Student: A loop phenylalanine between two prolines marks this site on the response regulator receiver protein from Salisediminibacterium.

The target is: MTKRILVADDEQVLQMLIEDTLSDEGYDVTVVENGKRAKDMILDDSHRFDLVIVDYMMPELTGMEVIIAVKQTLSSPPPFLMLTARSLDSDASAYLDEGADGFMSKPFKPSDLVEKVADLL

The starting minibinder is: SKEEIKEKIKKALKSMEKYVKFFLEDDDDEDPESKAKFMKKFIKRFIELIEKKIKELEEEENQ

Predicted complex (target, then binder):
Amino acid sequence: MTKRILVADDEQVLQMLIEDTLSDEGYDVTVVENGKRAKDMILDDSHRFDLVIVDYMMPELTGMEVIIAVKQTLSSPPPFLMLTARSLDSDASAYLDEGADGFMSKPFKPSDLVEKVADLL
Amino acid sequence: SKEEIKEKIKKALKSMEKYVKFFLEDDDDEDPESKAKFMKKFIKRFIELIEKKIKELEEEENQ
């Protein structure tokens, strides 16, 4: 069964990087450009994602706001990987307290992304 | 608008520079041929993205 990954980020080059990297590993990747579309896709019964990768800062809804909204609505939400431009330890703790299942600092290597995604699936 | 499209192009170029520089500076134990193959594909997709945006800019100029 092919694992399905949703990627929410408004940076087009990063969208391409993530999509290329994860598709080469055999994942089915869907990309959306803002938090509202990410939330709508996750809550849509016609879609089931095995992992959601969200940027911390996005138009419409931030990554944190998406996680909160999904967890308030779904009894069994998918795991979330948060992307952030900062790597301070206090920021990482806040992401995990709000329900992110992992985080990754930008920029990142494709190999590090693959490893983190495999850990969360 | 033309200015919005131009700004998106500038952002994409700056982002691409950031990631290419990061890939070249980070000397890991990945196979060099695999890394080069990935970089070629990534660059080709980036060029296609930029070409699409230039075509959008040309369409705005028709008005």

Tutor: That is target F108, beside a helix bearing V13, M16 and L17. Two binder helices and their connecting loop cover the site. Every structure and binding effect here is computed, not measured.

Student: In the binder's second helix, R45 touches target M16 and pairs with E19 and D20, while F46 touches target V13. True or false: R45K with F46Y weakens predicted binding.

Tutor: True, greatly. No reliable pose emerges. Lysine keeps the charge and tyrosine the ring, so even conservative replacements may fit poorly.

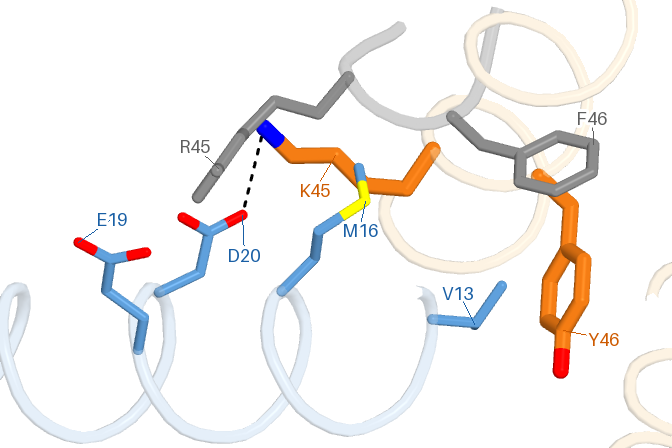
R45K and F46Y near target V13, M16, E19 and D20, with old side chains gray, new ones orange and target residues blue. Only one of the repeated predictions is pictured each time, with dashes for its possible hydrogen bonds; the text follows the consensus of the predictions, so the two can differ.

Student: Binder loop residue D28 pairs with target K109. Claim: D28F with R45A binds better than the working design, still the starting sequence. Agree?

Tutor: Disagree; predicted binding is worse. F28 rests against target K109 and A45 against M16, but both positions lose their salt bridges, a likely cost.

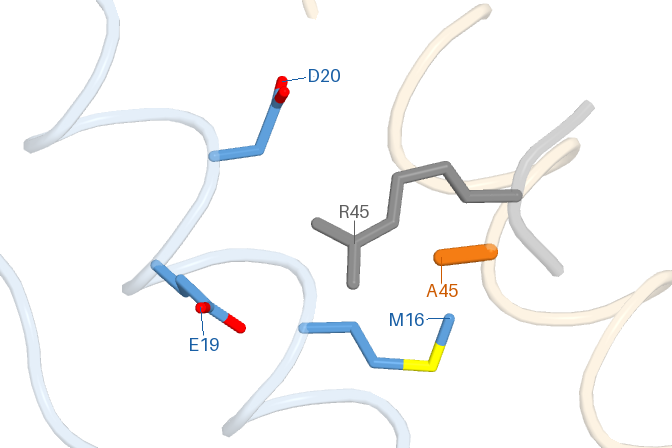
R45A beside target M16, E19 and D20.

Student: Binder F38, in the second helix, touches target L17 and P110; E30 grazes S111 and E61 has no steady partner. How do E30P, F38L and E61L affect the favourability of binding?

Tutor: It is predicted to fall. L38 reaches only target P110, P30 and L61 make no lasting contact, and binder D28 loses its salt bridge. Leucine may cover too little surface.

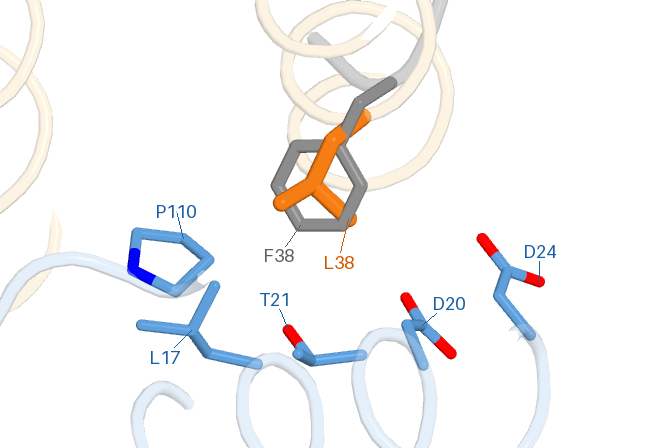
F38L near target L17 and P110.

Student: First-helix S15 hydrogen-bonds to target E11 and touches V13. True or false: S15K with F38L weakens binding.

Tutor: True, sharply so in the prediction, with no dependable pose. Lysine might crowd target V13, but its effect cannot be separated from leucine's.

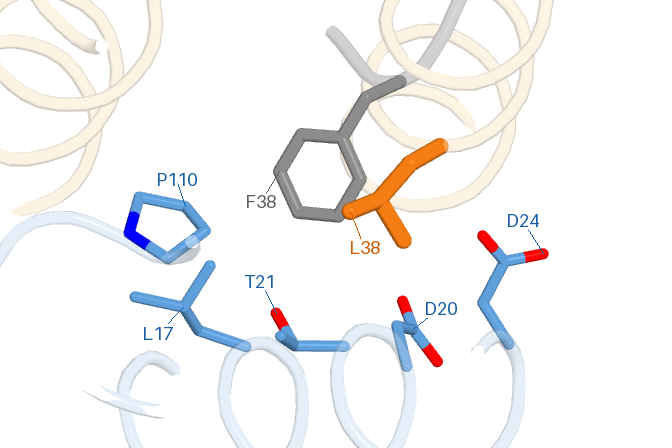
F38L with target L17, D20, T21, D24 and P110.

Student: Binder F22 lies against target P107, F108 and K109, and F42 against V13, M16 and L17. Would you agree that F22W with F42M binds better?

Tutor: No, it is modelled to bind worse. W22 shifts to target K109 and P110, and M42 loses M16. The phenylalanines probably match these surfaces more closely.

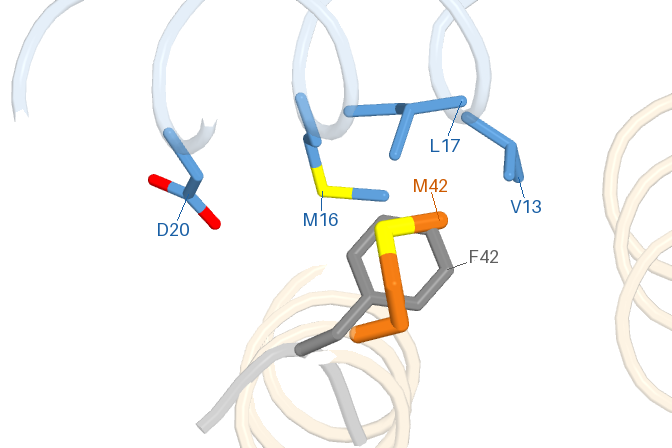
F42M near target V13, M16 and L17.

Student: In the binder's first helix, M16 touches target V13, and F23 touches L17 and P110. How does binding respond to M16F with F23H?

Tutor: Its computed favourability barely shifts. F16 keeps target V13, while H23 holds only P110. A smaller ring may suffice, or the replacements may offset each other.

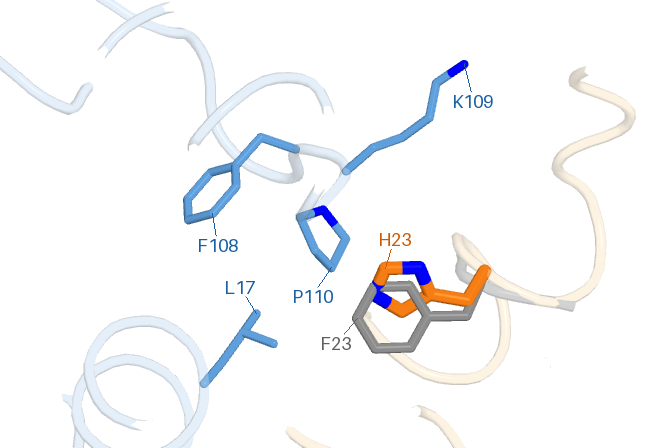
F23H near target L17 and P110.

Student: First-helix Y19 covers target L14, L17 and P107. True or false: Y19H with F46H weakens binding.

Tutor: True; predicted binding drops steeply, and no pose is trustworthy. Two smaller, more polar rings presumably suit this greasy patch poorly.

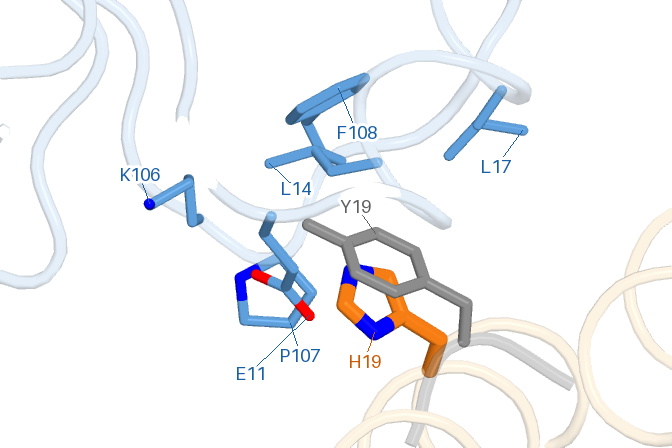
Y19H near target L14, L17 and P107.

Student: Binder K11 has no steady partner, while S15 meets target E11 and V13. Claim: K11R with S15V binds better. Agree?

Tutor: Agree, by prediction, and it becomes the working design. R11 pairs with target E11, V15 nestles against V13 and L14, and binder Y19 gains target F108. The added nonpolar contact may outweigh salt bridges lost by binder K18 and R45.

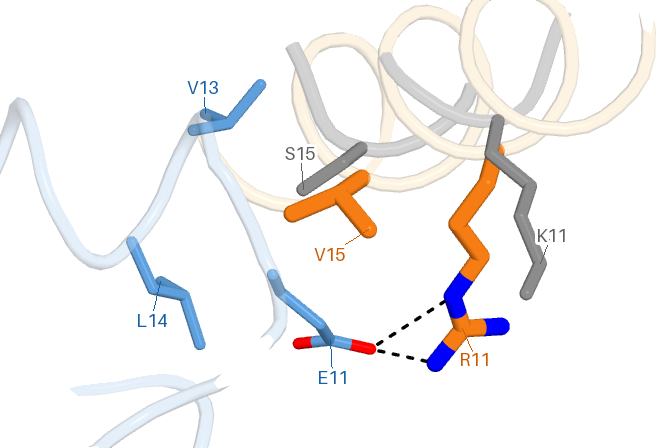
S15V and K11R beside target E11, V13 and L14.

Student: With R11 now paired to target E11, and F38 and F42 both on target L17, how do R11K, F38P and F42Q affect favourability?

Tutor: It plunges in the prediction, leaving no credible pose. Two aromatic faces vanish, and proline may disrupt the second helix.

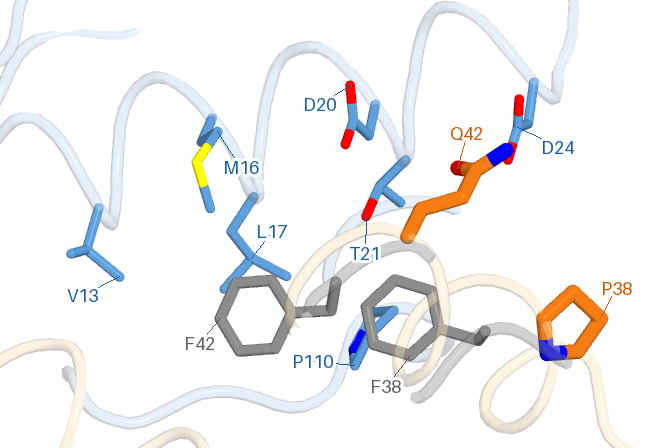
F42Q and F38P, overlaid on the earlier design's pose, near target V13, M16, L17 and P110.

Student: Binder Y19 now spans target L14, L17, P107 and F108, and loop residue D26 pairs with K109. True or false: Y19F with D26W weakens binding.

Tutor: True, it is predicted to be far weaker. F19 keeps all four partners, while W26 leans on target K109 and P110 without a salt bridge. That implicates the lost charge, though tyrosine's hydroxyl could matter too.

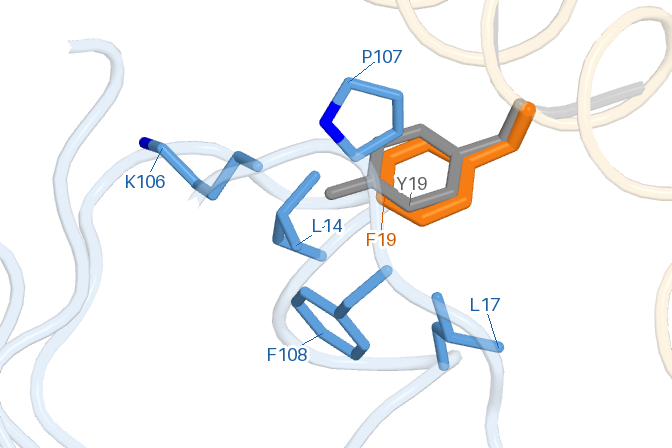
Y19F near target L14, L17, P107 and F108.

Student: Binder A12 and M16 only brush target V13, and R45 still pairs with D20. Do you agree that A12M, M16L and R45D improve binding?

Tutor: No, the modelled result is much worse, with no reliable pose. Aspartate probably repels target E19 and D20, though the other replacements may contribute.

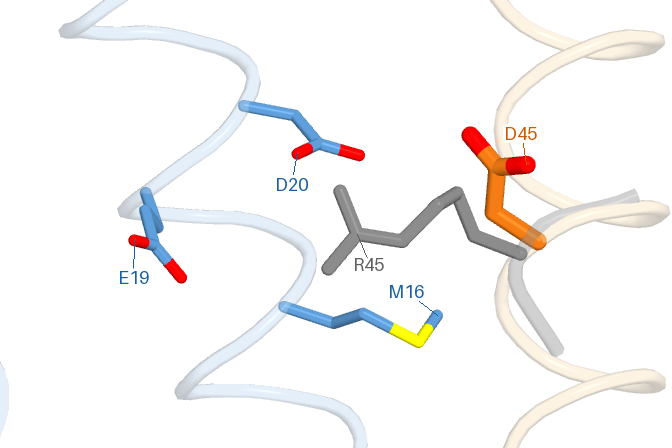
R45D, overlaid on the earlier design's pose, near target M16, E19 and D20.

Student: Binder F23 sits on target L17 and P110, and E30 skims S111. What do F23A and E30P do to favourability?

Tutor: They are expected to lower it greatly. Neither new residue holds a contact. Alanine likely leaves a gap where the ring sat, and proline may reshape the loop.

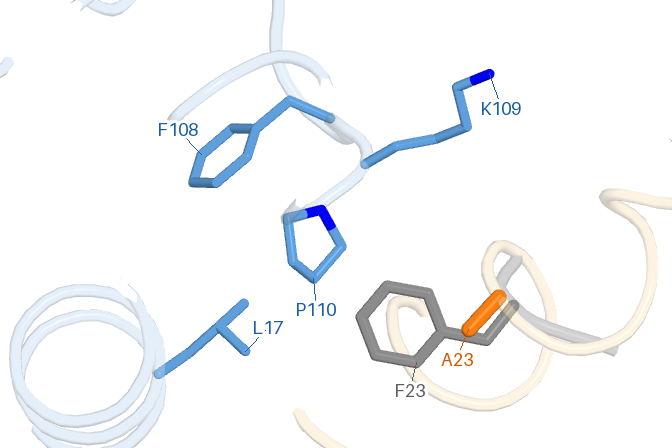
F23A near target L17 and P110.

Student: Binder F38 covers target L17 and P110, and F46 meets V13. True or false: F38H with F46Y weakens binding.

Tutor: True, severely, with no convincing pose predicted. Both add polar atoms against nonpolar partners, which may be costly to bury.

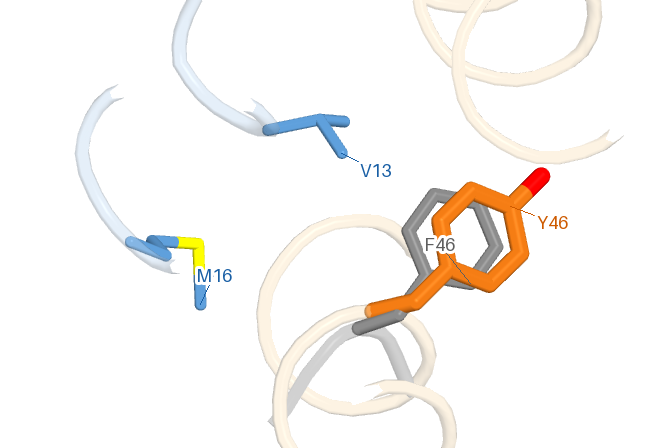
F46Y beside target V13 and M16.

Student: Binder Y19 covers the nonpolar patch, D26 pairs with target K109, and K41 with D24. Claim: Y19Q, D26Q and K41N improve binding. Agree?

Tutor: Disagree; predicted binding is worse. Q19 keeps most partners and hydrogen-bonds to the target F108 backbone, but Q26 merely touches K109 and N41 grazes D20. Losing two salt bridges plausibly contributes.

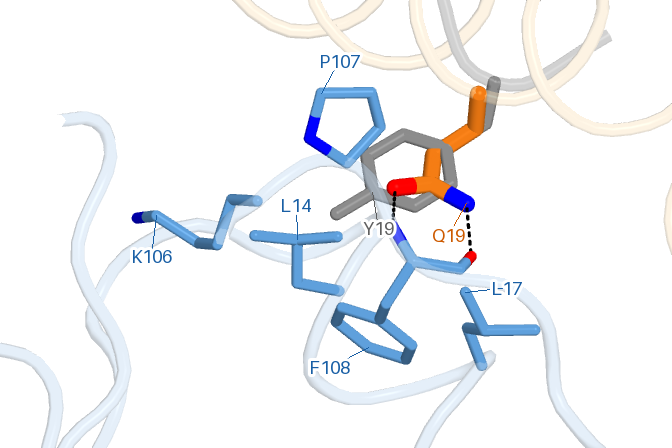
Y19Q near target L14, L17, P107 and F108.

Student: Binder M16 hardly reaches target V13, while F23 rests on L17 and P110. How do M16Y and F23W affect favourability?

Tutor: It rises in the prediction, giving a new working design. W23 keeps both partners, adds target K109 and hydrogen-bonds to the F108 backbone, presumably through its ring NH. Y16 remains peripheral, so tryptophan seems the likelier cause, although binder K53 also gains a hydrogen bond to target Q12.

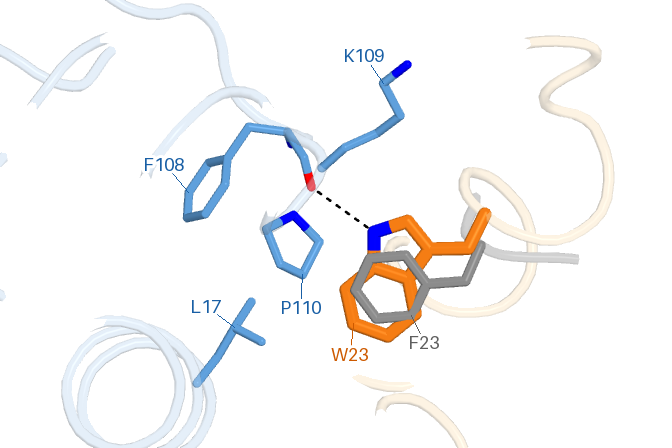
F23W near target L17, F108, K109 and P110.

Student: In the second helix, K53 has that bond to target Q12, while K37 and K52 have no steady partners. True or false: K37E, K52R and K53N weaken binding.

Tutor: False, predicted binding strengthens, and all three are kept. N53 preserves the bond, E37 and R52 stay off the target, and binder F38 regains target L17, lost in the previous step. Other contacts fade, so the gain has no clear explanation.

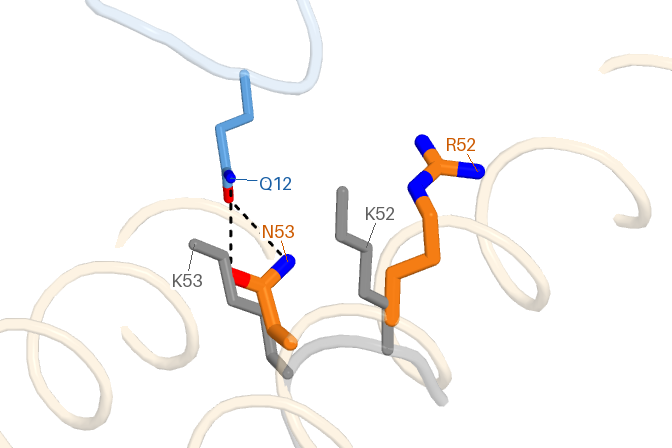
K53N and K52R near target Q12.

Student: Which design is best overall?

Tutor: That one, carrying K11R, S15V, M16Y, F23W, K37E, K52R and K53N. It is predicted to bind far better than the start.

Its sequence is: SKEEIKEKIKRALKVYEKYVKFWLEDDDDEDPESKAEFMKKFIKRFIELIERNIKELEEEENQ

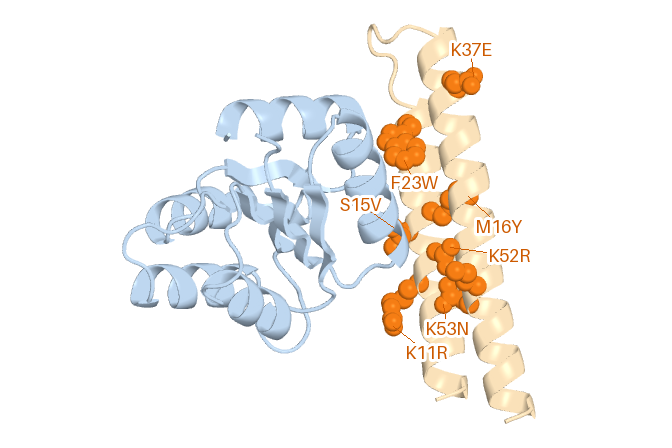
The final complex, with the target pale blue, the binder pale orange and changed side chains as orange spheres.

Student: What does this target want from a binder?

Tutor: The predictions favor an aromatic core over target V13, L14, M16, L17 and P107 through P110: binder Y19, F22, F38, F42 and F46, with small, nonpolar V15 alongside and W23 bonding to the F108 backbone. Around it, they favor acidic binder D26 and D28 facing target K109, basic K41 and R45 facing D24 and D20, and a hydrogen-bonding side chain at 53 for Q12.

They generally disfavor shrinking the core rings, adding polarity at 38, 42 or 46, and removing or reversing those edge charges. Since replacements always came in groups, each individual preference remains an inference.